Scientist: The target is L-dopachrome isomerase from Spodoptera: MPIFKLFTNLPKSQIPTDFVNKILPVLSRTVKKPAHLFICMVSSDCSLSFGGNSTDPSAVATLESIGNFGVEENRIIAKEVTEFIEKELGIPRDNFLMSFYDKRGRDIAKGGVTRFPAT

The starting design is a 71-residue minibinder: SLYEMAKNYKVKDIDTVSDTAFDLMEAAKSEEEIQQVKRIIKKPEKILSEKERKMVIKYLKMLAKIQRKKL

Where do they meet?

Colleague: The binder's second helix lies across target Lys33, Leu37, Ile66, Arg104, Lys110 and Arg115, offering acidic side chains to a largely basic surface. Its first helix and the following loop reach target Lys32, Pro34 and Asn68, while its fourth helix covers Phe116 and Pro117. All structures and outcomes here are computed, not measured. Each design is compared with the reference, the best so far.

Scientist: What happens with lysine 12 to arginine in the binder's loop and aspartate 19 to tyrosine in its second helix?

Colleague: Predicted binding is weaker, so the start remains the reference. Lys12 only grazes target Asp102, but Asp19 forms salt bridges with target Lys33 and Arg115. The variant cannot be placed reliably; a bulky, neutral ring replacing that charge is the likelier cause.

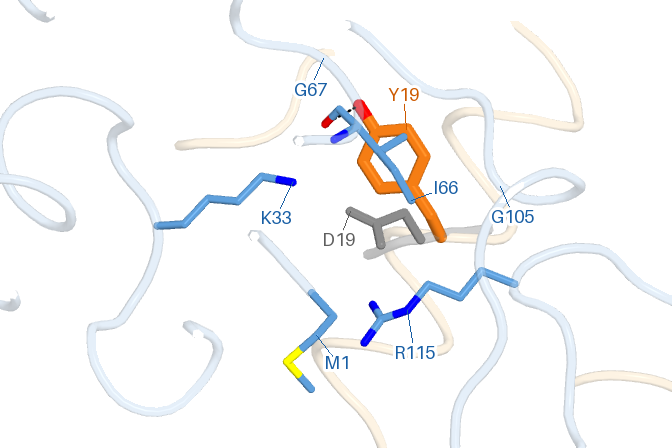
Aspartate 19 to tyrosine near target Lys33, Ile66 and Arg115, with the old side chain gray, the new one orange and target residues blue. The close-ups each come from a single predicted structure, whose polar contacts are dashed; only those that persist from model to model count as bonds in the text.

Scientist: And lysine 10 to glutamine in the loop, with alanine 27 to aspartate in the second helix?

Colleague: The modelled interface improves, and this becomes the reference. Gln10 gives up a salt bridge to target Glu73, but removes a positive charge beside Lys32 and engages Asn68 more closely. Asp27 hydrogen-bonds to target His36, where alanine had no lasting contact. Either substitution could be responsible.

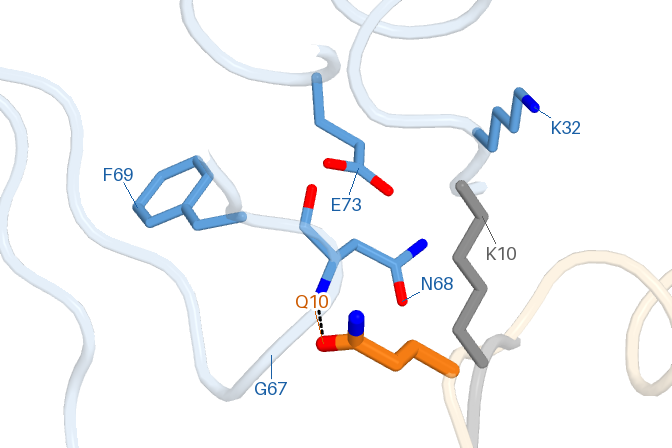
Lysine 10 to glutamine near target Lys32, Asn68 and Glu73.

Scientist: What about phenylalanine 22 to glutamine and glutamate 26 to arginine, both in the second helix?

Colleague: This is expected to be a much weaker binder. In the reference, Phe22 rests against target Lys110, Val113 and Arg115, and Glu26 pairs with Lys110. The variant has no dependable placement, plausibly because it removes a hydrophobic surface and points a positive charge toward another.

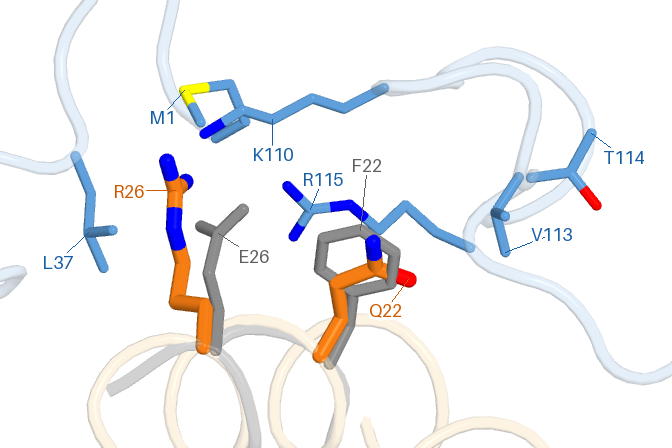
Phenylalanine 22 to glutamine and glutamate 26 to arginine, laid onto the earlier design's pose, near target Lys110, Val113 and Arg115.

Scientist: Tyrosine 9 to threonine in the loop, with aspartate 19 to glycine?

Colleague: Predicted binding is far weaker, and the binder's position becomes uncertain. Tyr9 covers target Lys33 and Pro34, which a short threonine may not manage. Glycine cannot make Asp19's salt bridges and also tends to loosen a helix.

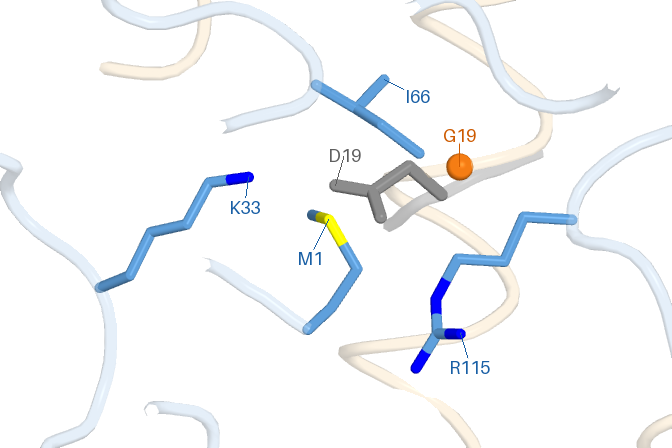
Aspartate 19 to glycine near target Lys33, Ile66 and Arg115.

Scientist: How does tyrosine 9 to phenylalanine fare alongside lysine 12 to glutamine?

Colleague: The modelled interface deteriorates. Phe9 still covers target Lys33 and Pro34 and adds Leu37, while Gln12 loses the faint contact with Asp102. Nearby, backbone hydrogen bonds from binder Asn8 and Gln10 to target Asn68 disappear, suggesting that the loop shifts unfavorably.

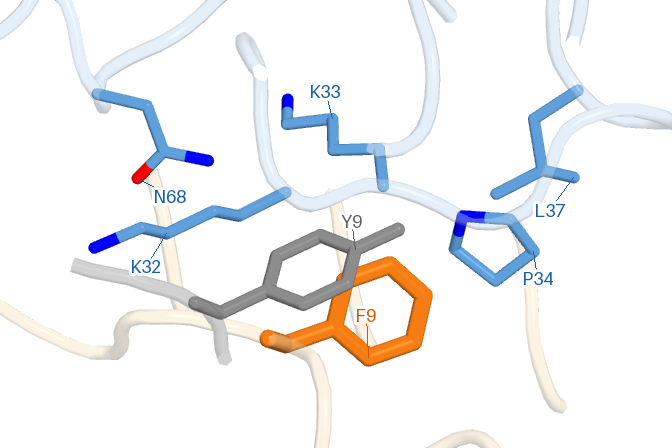
Tyrosine 9 to phenylalanine near target Lys33, Pro34 and Leu37.

Scientist: And asparagine 8 to glycine alone, where the first helix ends?

Colleague: Predicted binding is stronger, making this the new reference. Gly8 gives up asparagine's contact with target Lys32 but keeps the backbone hydrogen bond to Asn68. Glycine may ease the turn into the loop, though the contacts themselves show no gain.

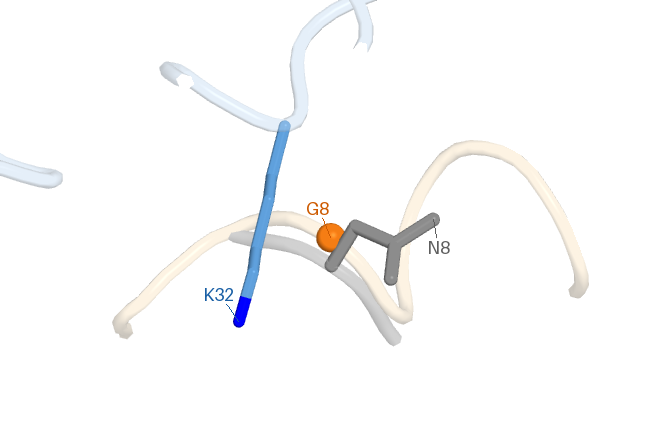
Asparagine 8 to glycine beside target Lys32.

Scientist: What comes of glycine 8 to glutamate with glutamate 26 to leucine?

Colleague: The modelled interface deteriorates sharply, leaving no trustworthy arrangement. Leucine cannot replace Glu26's salt bridge to target Lys110, and glutamate at 8 may restrict the backbone that bonds to Asn68. Their shares cannot be separated.

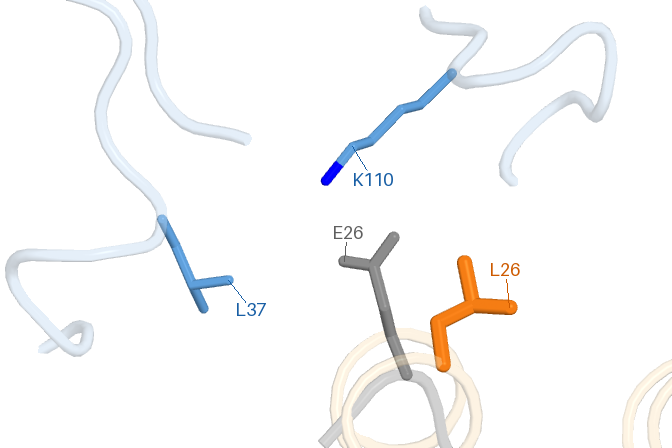
Glutamate 26 to leucine, laid onto the earlier design's pose, near target Leu37 and Lys110.

Scientist: Aspartate 23 to isoleucine in the second helix, and methionine 55 to leucine in the fourth?

Colleague: That is expected to be a far weaker binder, and its placement is unresolved. Asp23 touches target Leu37 and pairs with Arg115; isoleucine might suit the former but cannot balance the latter's charge. Branched leucine may also fit Phe116 and Pro117 less well than flexible Met55.

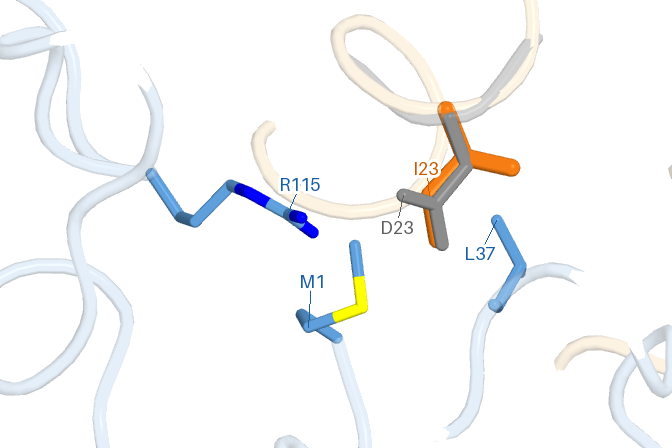
Aspartate 23 to isoleucine near target Leu37 and Arg115.

Scientist: What about glutamine 10 to serine with methionine 55 to phenylalanine?

Colleague: Predicted binding weakens. Ser10 stays against target Asn68 but loses glutamine's hydrogen bonds to that residue's backbone and to Glu73, presumably through shorter reach. Phe55 keeps target Pro117 but loses Phe116, as do binder Asp15 and Tyr59.

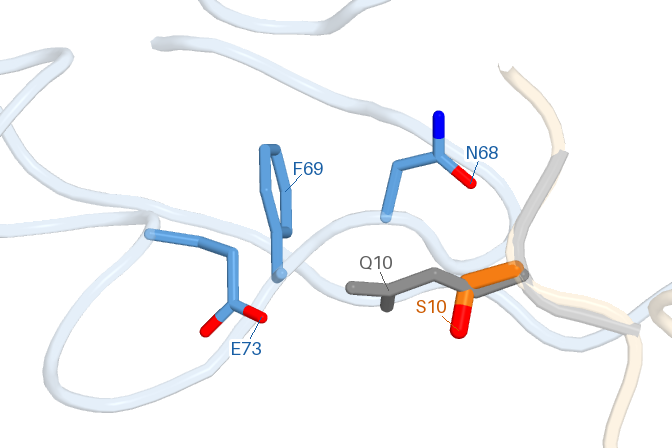
Glutamine 10 to serine near target Asn68, Phe69 and Glu73.

Scientist: And serine 18 to tyrosine in the second helix, with the binder's isoleucine 66 to leucine in the fourth?

Colleague: The modelled interface deteriorates greatly. Tyr18 adds target Phe116 to serine's contact with Pro117, but binder Ile14 loses both, and Phe22 loses target Lys110. The large ring may be crowding out its neighbors. Leu66 loses only a marginal contact with target Val113.

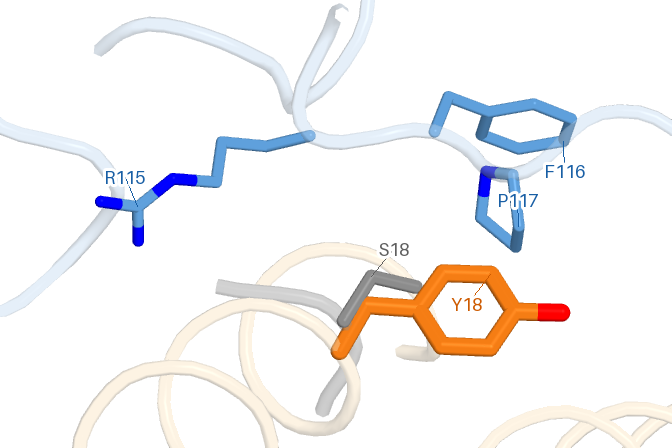
Serine 18 to tyrosine near target Arg115, Phe116 and Pro117.

Scientist: Suppose we take aspartate 27 to glutamate and methionine 55 to glutamate?

Colleague: The result is expected to be a weaker binder. Glu27 preserves the hydrogen bond to target His36, while Glu55 keeps Pro117 but trades Phe116 for Thr119. A charge beside that hydrophobic patch seems the more probable cost.

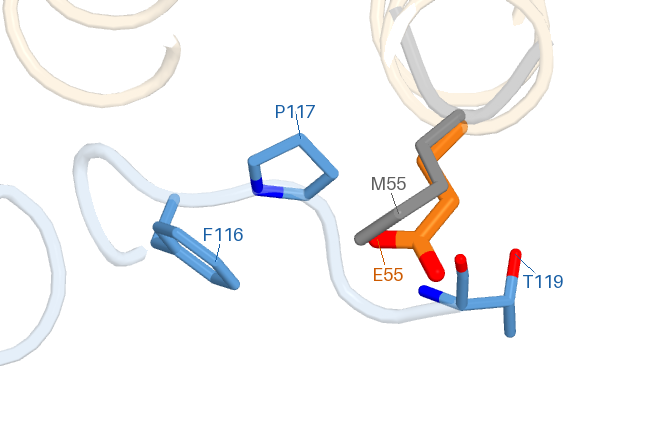
Methionine 55 to glutamate near target Phe116, Pro117 and Thr119.

Scientist: How about aspartate 19 to glutamate, with tyrosine 59 to alanine in the fourth helix?

Colleague: The modelled interface improves, and both enter the reference. The longer Glu19 loses target Lys33, keeps Ile66 and Arg115, and hydrogen-bonds to the backbone of Met1. Ala59 retains only Pro117 from tyrosine's broad contact with target residues 114 to 117.

Binder Asp15 and Phe22 shed some packing, but new salt bridges join binder Lys12 to target Asp102 and binder Glu26 to target Arg115. The binder may be settling into better charge pairing, through either substitution or both.

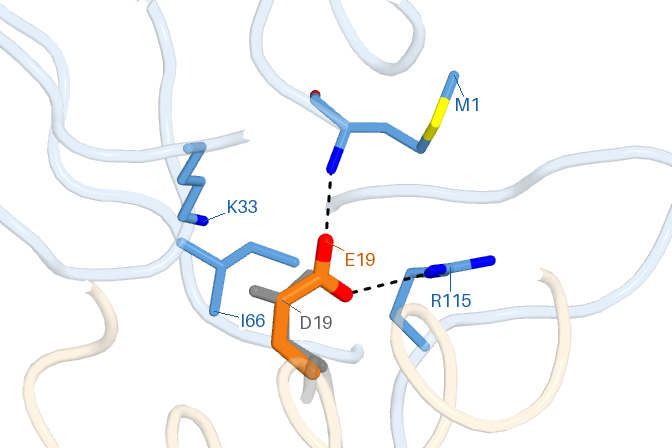
Aspartate 19 to glutamate near target Met1, Lys33 and Arg115.

Scientist: And lysine 38 to phenylalanine in the third helix, with lysine 58 to serine in the fourth?

Colleague: This is expected to be a stronger binder and takes over as the reference. Neither position holds a contact with the target before or after, although binder Phe22 now reaches target Pro117. Less positive charge might suit this basic site, but the contacts explain little.

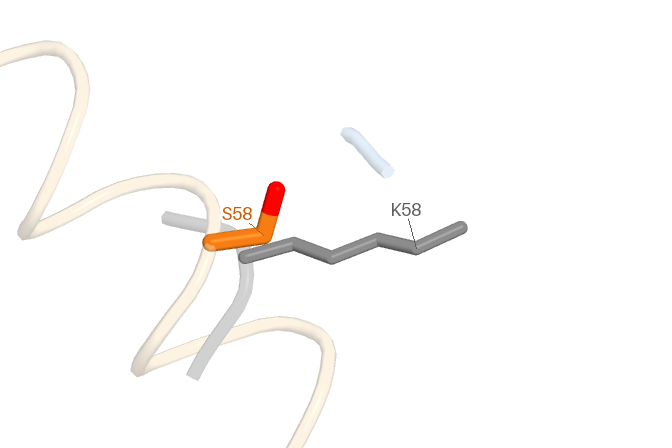
Lysine 58 to serine, with no target residue close enough to draw.

Scientist: Serine 18 to alanine, with glutamine 36 to isoleucine in the third helix?

Colleague: Predicted binding is weaker. Ala18 touches target Pro117 just as serine does, and binder position 36 stays clear of the target, so the contacts offer no explanation.

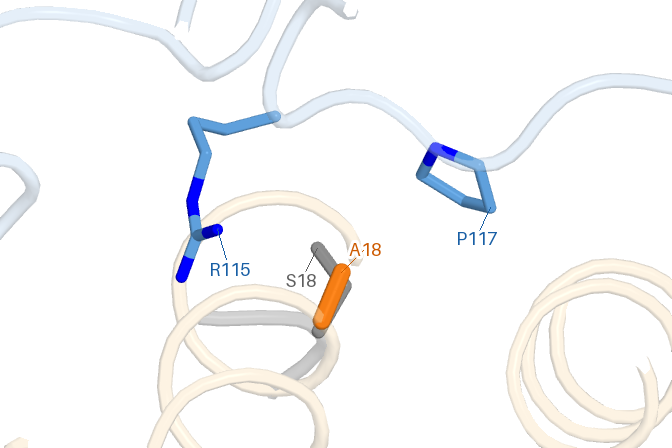
Serine 18 to alanine near target Arg115 and Pro117.

Scientist: What does arginine 53 to glutamine do alone, in the fourth helix?

Colleague: The modelled interface scores about the same, so the reference stays. Neither side chain engages the target. Binder Lys12 loses its salt bridge to target Asp102, which suggests that this pairing is dispensable.

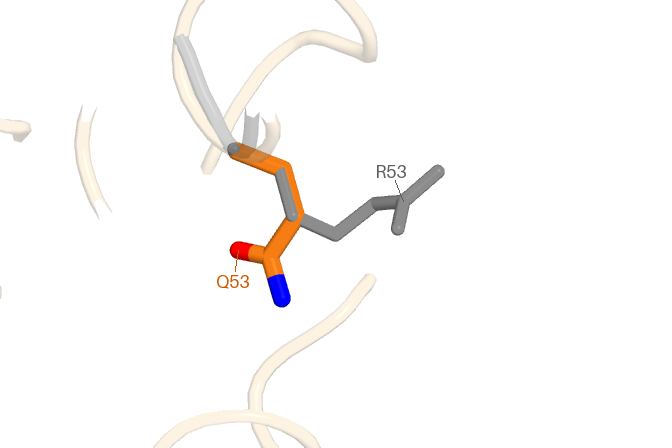
Arginine 53 to glutamine, with no target residue close enough to draw.

Scientist: And glutamate 26 to alanine alone?

Colleague: Predicted binding is much weaker, with no reliable docking. In the reference, Glu26 bridges target Lys110 and Arg115, and alanine can do neither. This substitution isolates the position's importance and supports the suspicion that losing Glu26 also hurts the arginine and leucine designs.

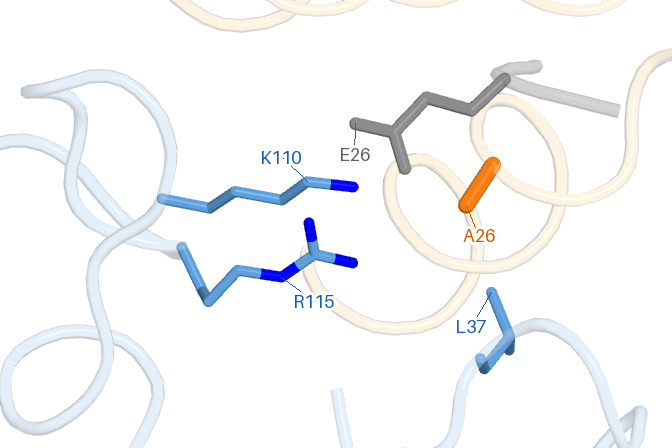
Glutamate 26 to alanine near target Lys110 and Arg115.

Scientist: What about serine 18 to alanine with lysine 43 to glycine in the third helix?

Colleague: The modelled interface deteriorates. Ala18 keeps target Pro117, and position 43 makes no steady contact either way. Both Ala18 designs fall behind, hinting that serine's hydroxyl matters, though glycine could also unsettle the helix.

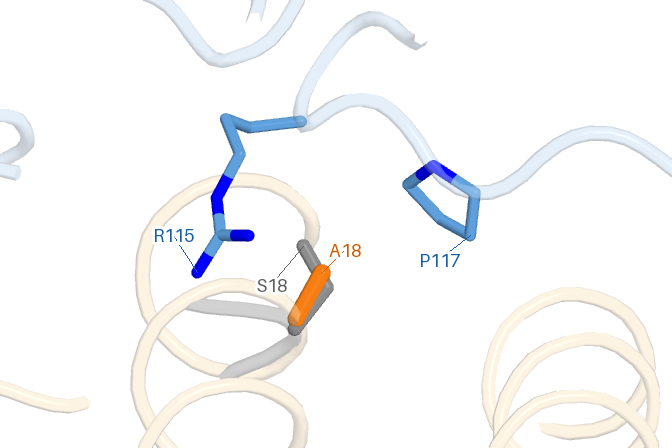
Serine 18 to alanine beside target Arg115 and Pro117.

Scientist: Tyrosine 9 to methionine with glutamate 26 to aspartate?

Colleague: A much weaker binder is expected, and its position is poorly defined. Methionine lacks the ring that lies over target Lys33 and Pro34. Aspartate keeps Glu26's charge but may be too short for target Lys110 and Arg115.

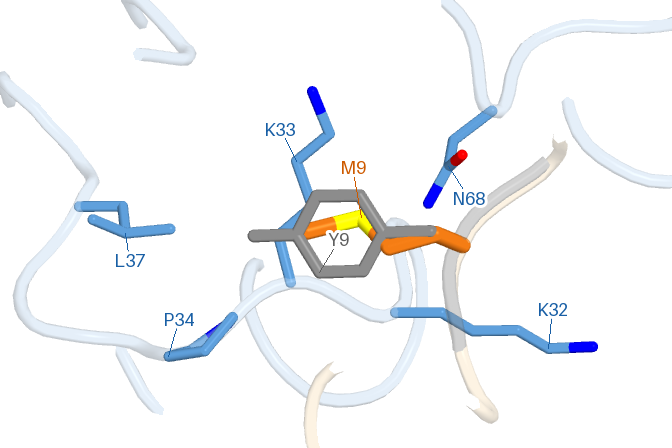
Tyrosine 9 to methionine near target Lys33, Pro34 and Leu37.

Scientist: And glutamate 26 to aspartate with aspartate 27 to tyrosine?

Colleague: Predicted binding is weaker. The binder can be placed, but Asp26 loses its hold on target Lys110 and Arg115, suggesting that length matters alongside charge. Tyr27 leans on target His36 without aspartate's hydrogen bond.

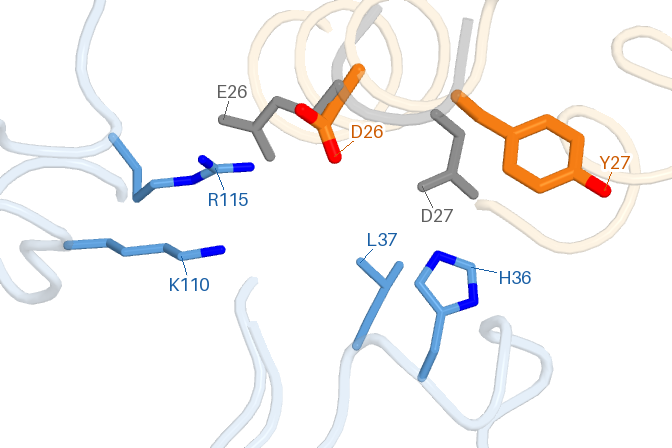
Aspartate 27 to tyrosine and glutamate 26 to aspartate near target His36, Lys110 and Arg115.

Scientist: Which design is best overall?

Colleague: The one carrying Gly8, Gln10, Glu19, Asp27, Phe38, Ser58 and Ala59. Its predicted binding is far stronger than the start's, and its interface is modelled with confidence.

Its sequence is: SLYEMAKGYQVKDIDTVSETAFDLMEDAKSEEEIQQVFRIIKKPEKILSEKERKMVISALKMLAKIQRKKL

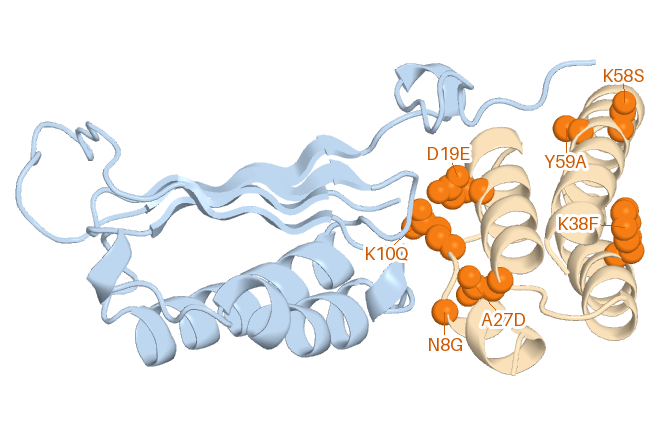
The final complex, with the target pale blue, the binder pale orange and side chains that differ from the start as orange spheres.

Scientist: So what does this target want from a binder?

Colleague: The predictions favor an acidic face on the second helix. Binder Glu26, spanning target Lys110 and Arg115, has the clearest support. Glu19 and Asp23 also pair with Arg115, Asp15 pairs with Arg104, and Asp27 hydrogen-bonds to His36.

Around these, they favor binder Tyr9 over target Lys33 and Pro34, with Gly8 and Gln10 bonding to Asn68. Hydrophobic Ile14, Phe22 and Met55 cover the target's Arg115 to Pro117 stretch, alongside small Ser18 and Ala59.

They argue against shortening, neutralizing or reversing Glu26, removing the acid at 19 or 23, adding bulk at 18, and replacing Tyr9 or Met55. Most of that evidence comes from paired substitutions, so the individual preferences remain inferences.